Single-residue swaps in a minibinder against FliW

A phenylalanine on a strand of FliW, a flagellar assembly factor from Gammaproteobacteria, meets two helices of a 68-residue minibinder at once. Around it, the target presents an acidic loop, several nonpolar side chains and a tyrosine. All structures here are predicted, and every change in binding is computed from them rather than measured.

Target sequence: MEIQTSSFGTQTISSDDILLFPKGLIGLEDHTEFKLFHEESENPTVYWLQSVTDADFIMSIIPPAALGLDYEIGLDDGEIDLIKLENSEDAIVVLIVYKQHEQDKSANDLDLKAIVKAPLVINTKTKLGLQKSLPKLDINR

Starting binder, the initial running best: MTLKEIREEVYRVFKENKNSPRLKQIMAETFERIKREEGITEGSEIYAKFMAMKDNMLAIAEEVRKDQ

The first mutant carries Y11E in helix 1, where binder Tyr11 rests against target Leu28, Asp30 and Phe57 and hydrogen-bonds to Asp30. The swap is predicted to hurt binding. Glutamate only grazes target Leu28 and His31, and although binder Arg7 gains a salt bridge, binder Lys15 loses one. Lost ring packing is the likely cost, perhaps compounded by negative charge near an acidic loop.

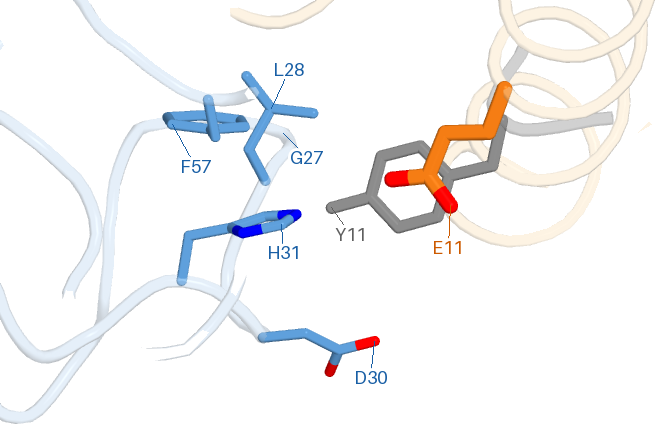
Y11E, with the old side chain in gray, the new one in orange, and target residues including Leu28, Asp30 and Phe57 in blue. Only one of the repeated predictions is pictured each time, with dashes for its possible hydrogen bonds; the description keeps to bonds found in a majority of the models.

In helix 3, binder Ala52 touches only target Ile26. Introducing A52I raises predicted affinity, and this mutant becomes the running best. Isoleucine also reaches target Ala118 and Ser133, while binder Ala48 loses touch with target Pro135. The larger nonpolar side chain probably fills space between target loops that alanine leaves empty.

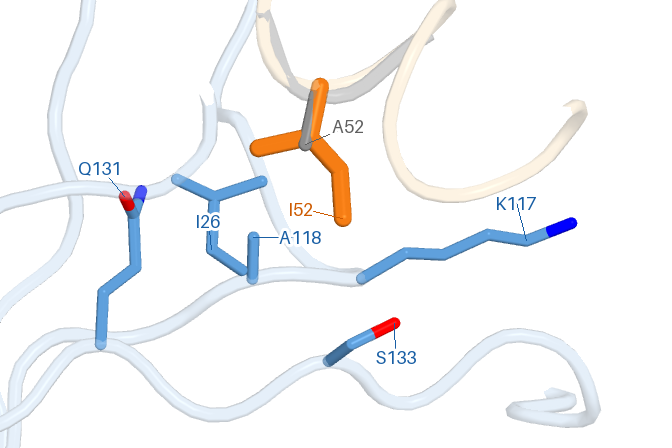
A52I with target Ile26, Ala118 and Ser133.

Binder Ala59, further along helix 3, lies against target Tyr98. Following A59V, the target is expected to be bound less well than by the running best. Valine adds contacts with target Met59 and Ile96, but binder Lys24 and Asp55 lose their respective hydrogen bonds to target Lys99 and Tyr98. The branched side chain may crowd a close fit.

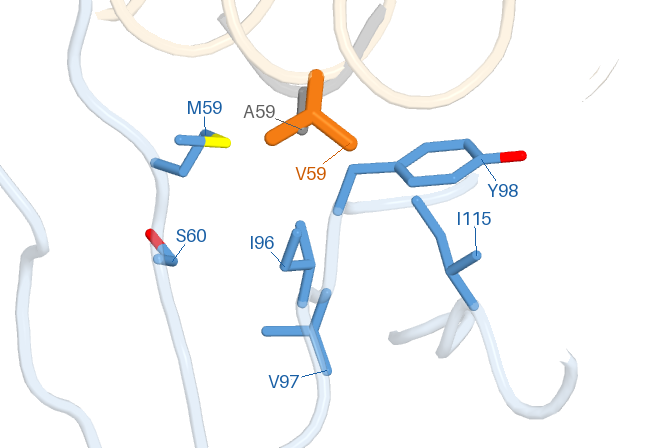
A59V with target Met59, Ile96 and Tyr98.

I60V shortens binder Ile60, a helix 3 residue nestled against target Phe57 and Met59. As a result, modelled affinity decreases. Valine keeps both partners, though binder Tyr11 loses its hydrogen bond to target Asp30. One carbon fewer may loosen the packing enough to disturb helix 1.

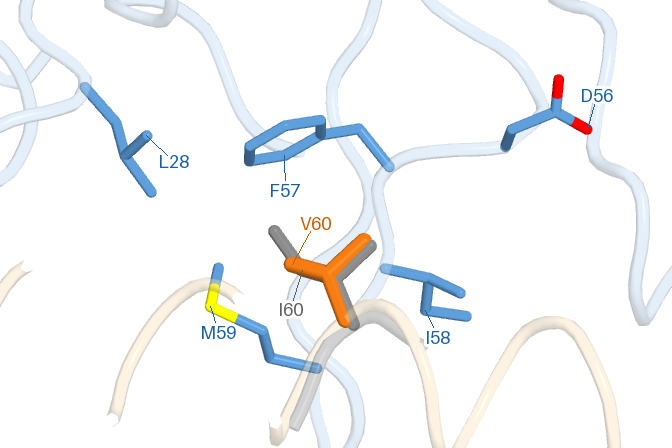
I60V with target Phe57 and Met59.

D55E lengthens binder Asp55 in helix 3, which hydrogen-bonds to target Tyr98, touches Ile115 and forms a salt bridge with Lys113. Predicted binding moves in neither direction, and aspartate stays. Glutamate preserves these three interactions, suggesting that either length can deliver the carboxylate.

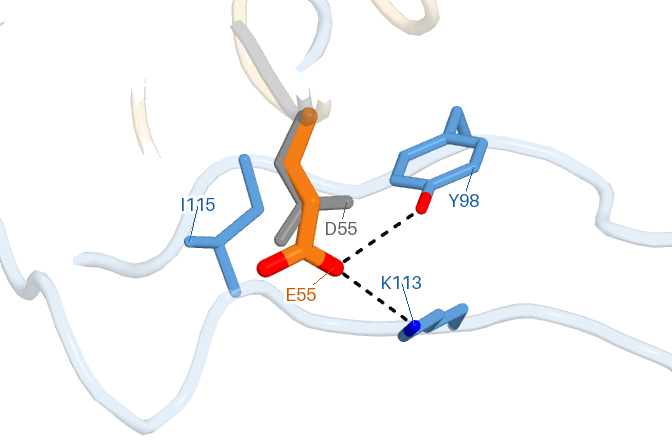
D55E with target Tyr98, Lys113 and Ile115.

Consider E62A, in helix 3, where binder Glu62 leans on target Tyr98 and Lys99 and hydrogen-bonds to the latter's backbone. Computed binding is about unchanged, and the swap is not kept. Alanine touches only target Tyr98, and binder Asp67 loses a hydrogen bond to target Ser7. The glutamate's extra contacts apparently bring little net benefit.

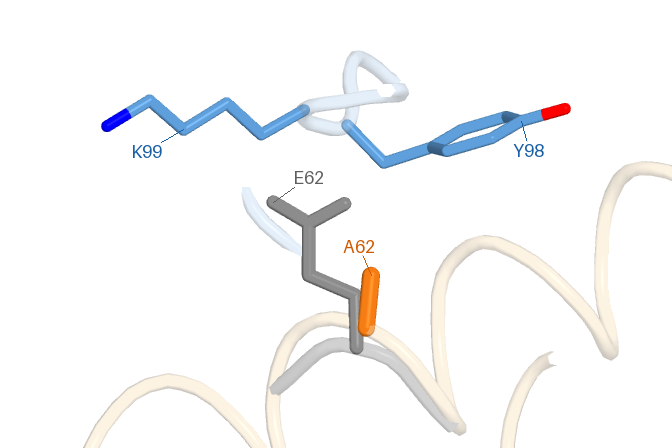
E62A with target Tyr98 and Lys99.

Near the end of helix 3, binder Asp67 hydrogen-bonds to target Ser7. Introducing D67R raises predicted affinity, so it joins A52I in the running best. Arginine keeps that bond, lies along target Ser6 and Ser7, and forms a salt bridge with target Asp56. Its reach and positive charge plausibly suit this acidic neighbourhood.

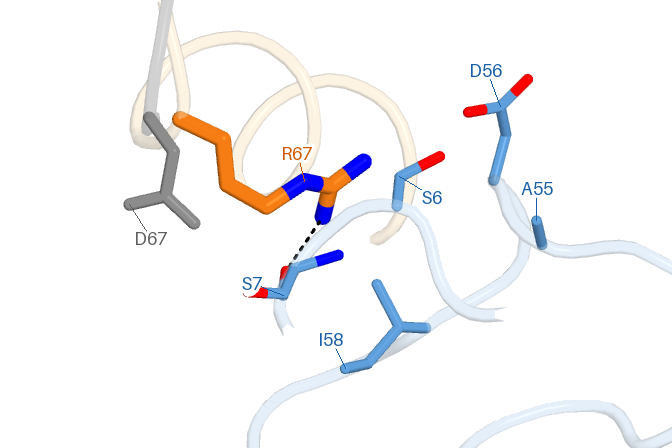
D67R with target Ser6, Ser7 and Asp56.

Binder Glu63, in helix 3, hydrogen-bonds to target Trp48 and Ser60 and touches Ile58 and Met59. Following E63H, modelled binding is weaker than for the running best. Histidine retains the packing and bonds to target Ser60, including its backbone, but not to Trp48. That loss may outweigh the gains, which include a bond from binder Glu62 to the backbone of target Lys99.

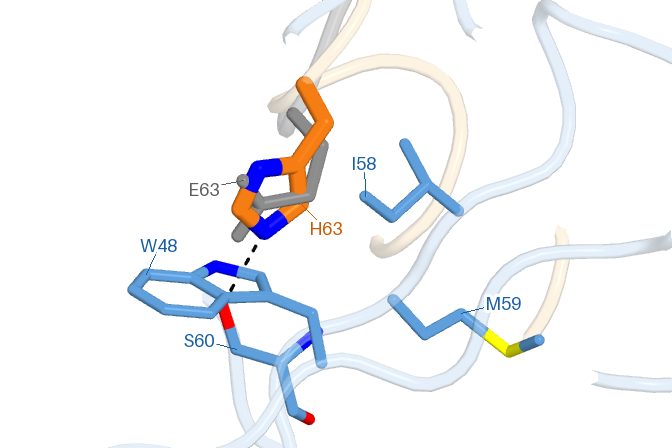
E63H with target Trp48, Ile58, Met59 and Ser60.

K15Y replaces binder Lys15 in helix 1, the salt-bridge partner of target Asp54. As a result, predicted affinity increases, and the swap is carried forward with A52I and D67R. Tyrosine rests on the same aspartate and hydrogen-bonds to it. Elsewhere, binder Arg65 approaches the like-charged target Lys99, and binder Glu63 loses contact with target Met59. These changes do not clearly explain the gain.

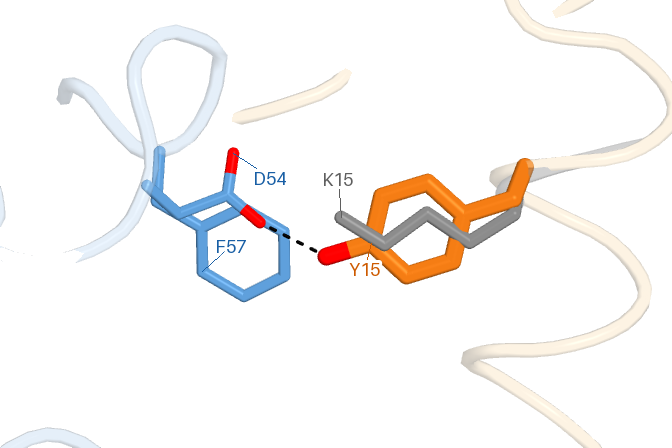
K15Y with target Asp54 and Phe57.

I52F puts a ring where binder Ile52 meets target Ile26, Ala118 and Ser133. Computed binding shows no clear shift up or down, so isoleucine remains. Phenylalanine keeps those partners and adds target Ile115 and Lys117. Isoleucine may already supply most of the useful nonpolar burial.

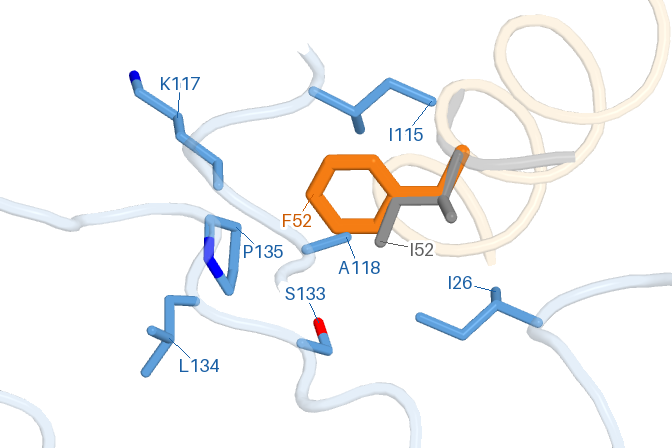
I52F with target Ile26, Ile115, Lys117, Ala118 and Ser133.

Take K24H, in helix 2, where binder Lys24 hydrogen-bonds to the backbone of target Lys99 and touches Gln100. It is expected to hurt binding. Histidine trades both contacts for one with target Tyr98, and binder Asp55 and Arg65 lose some packing. It is probably too short to reach the backbone as lysine does.

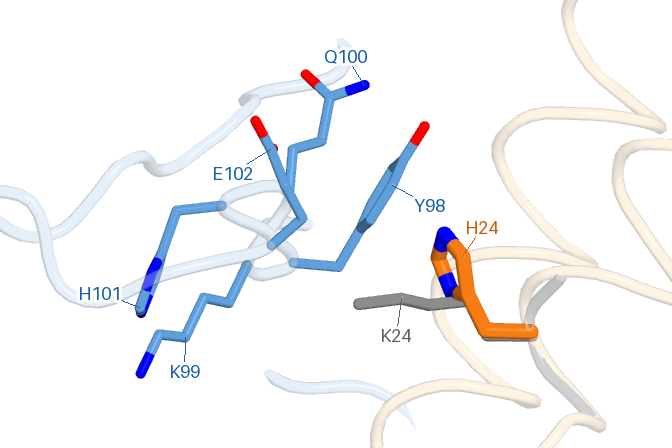
K24H with target Tyr98, Lys99 and Gln100.

Binder Glu62 lies against target Tyr98 and Lys99 in the running best. Introducing E62Y lowers modelled affinity. Tyrosine touches the same pair, while packing against target Tyr98 passes from binder Asp55 to binder Lys24. Since alanine is tolerated here, the ring's bulk is a likelier cause than the missing charge.

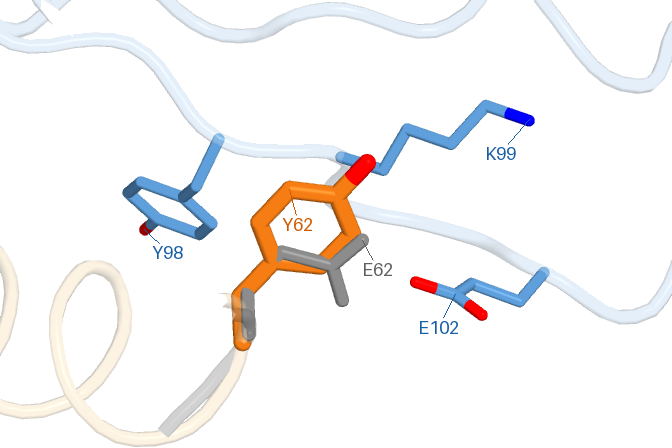
E62Y with target Tyr98, Lys99 and Glu102.

Binder Tyr11 still spans target Leu28, Asp30 and Phe57. Following Y11N, the target is predicted to be held less tightly than by the running best. Asparagine merely brushes target Phe57, which also loses contact with binder Met57. A neutral and an acidic replacement both fall short, pointing to loss of the tyrosine's packing and hydrogen bond as the shared cause.

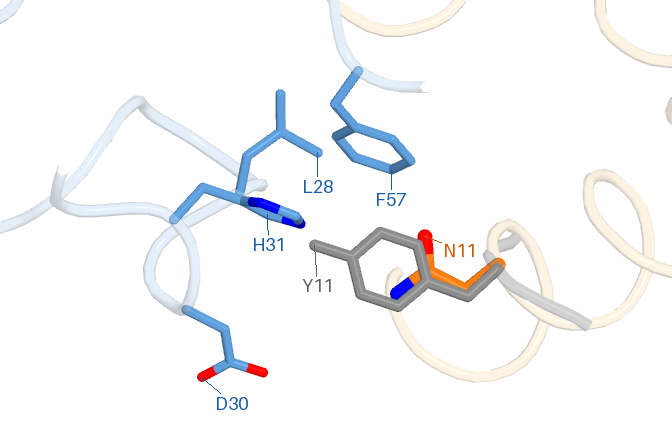
Y11N with target Leu28, Asp30 and Phe57.

K49Q removes the charge of binder Lys49, which contacts target Ile26 from helix 3. With this swap, computed affinity holds, and the running best is unchanged. Glutamine makes the same contact, which presumably depends on the side chain's carbon stem more than its tip.

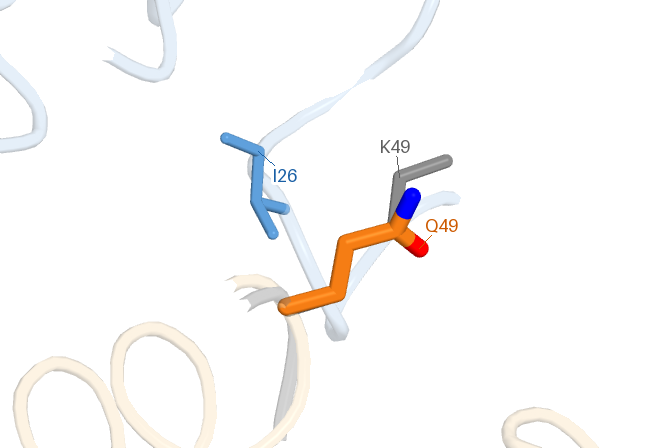
K49Q with target Ile26.

I52N places an amide where binder Ile52 sits among target Ile26, Ala118 and Ser133. The predicted direction of binding is sharply downward. Asparagine keeps only target Ile26, and binder Arg67 loses its salt bridge to target Asp56. Taken with the alanine and phenylalanine results, this suggests that the position needs both size and nonpolar character.

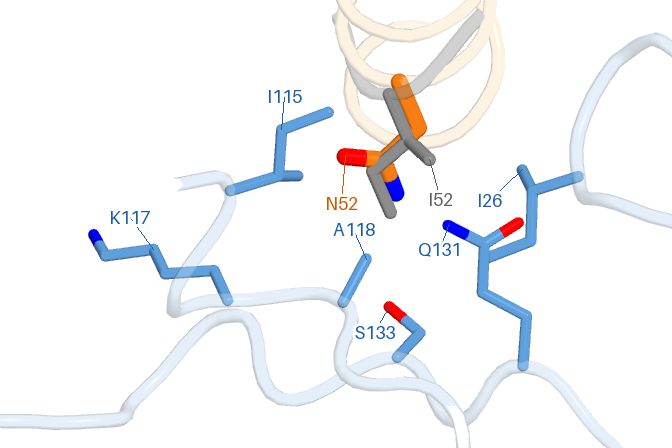
I52N with target Ile26, Ala118 and Ser133.

Consider D55Y, which replaces the binder aspartate that engages target Tyr98, Lys113 and Ile115. It hurts modelled binding severely. Tyrosine still touches target Tyr98 and Ile115 but makes neither the hydrogen bond nor the salt bridge, and binder Glu62 and Arg65 lose packing. Given that glutamate is tolerated, the carboxylate seems to be what matters, though bulk may add to the cost.

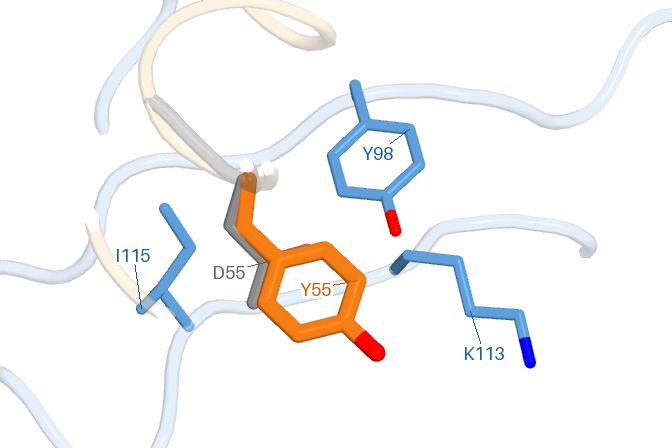
D55Y with target Tyr98, Lys113 and Ile115.

In helix 1, binder Arg7 lies over target Gly27 and forms salt bridges with Glu29 and Asp30. Introducing R7I greatly lowers predicted affinity. Isoleucine retains only the glycine contact, so the likely cause is that the target's acidic loop loses its positive partner.

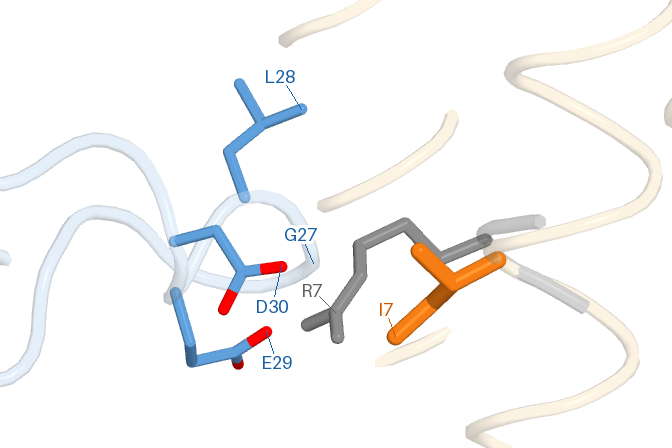
R7I with target Gly27, Glu29 and Asp30.

Binder Tyr15 touches and hydrogen-bonds to target Asp54. Following Y15Q, the target is expected to be bound about as well as by the running best, which keeps tyrosine. Glutamine scarcely reaches the aspartate. The earlier gain at this position may therefore owe more to removing lysine than to the tyrosine's own contacts.

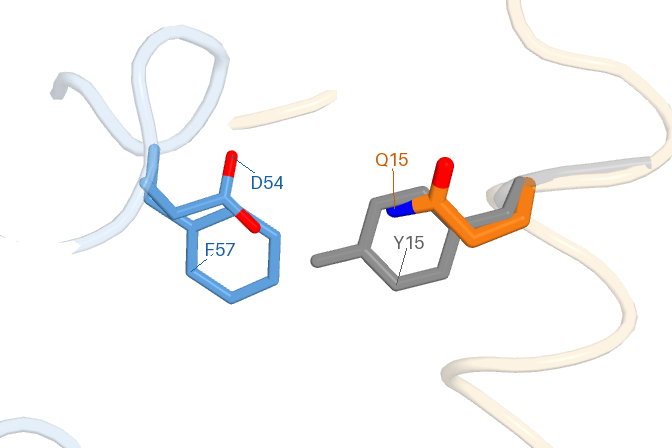
Y15Q with target Asp54 and Phe57.

The best design overall combines A52I, D67R and K15Y. It is predicted to bind far better than the starting binder, and its interface is modelled with confidence.

Final sequence: MTLKEIREEVYRVFYENKNSPRLKQIMAETFERIKREEGITEGSEIYAKFMIMKDNMLAIAEEVRKRQ

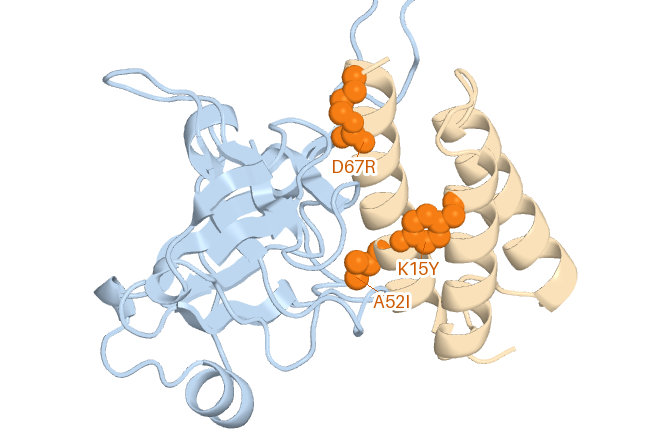
The final complex, with the target in pale blue, the binder in pale orange and side chains that differ from the start as orange spheres.

The predictions favor a binder that joins closely fitted packing to complementary charge. The packing calls for tyrosine at binder position 11 and isoleucine at 60, both against target Phe57, a large nonpolar residue at 52 beside target Ile26, and a small one at 59 against target Tyr98. The favored charges are arginine at binder position 7 for target Glu29 and Asp30, a carboxylate at 55 for target Lys113 and Tyr98, and arginine at 67 for target Asp56. Binder Lys24 and Glu63 supply hydrogen bonds, and each is preferred to histidine.

Binder position 15 does about equally well with tyrosine or glutamine, 49 with lysine or glutamine, and 62 with glutamate or alanine. Lysine at 15 and tyrosine at 62 are disfavored, as are shorter side chains at 11 and 60. The swaps most worth avoiding, given their large predicted losses, remove the charge at 7 or 55 or put a small polar residue at 52.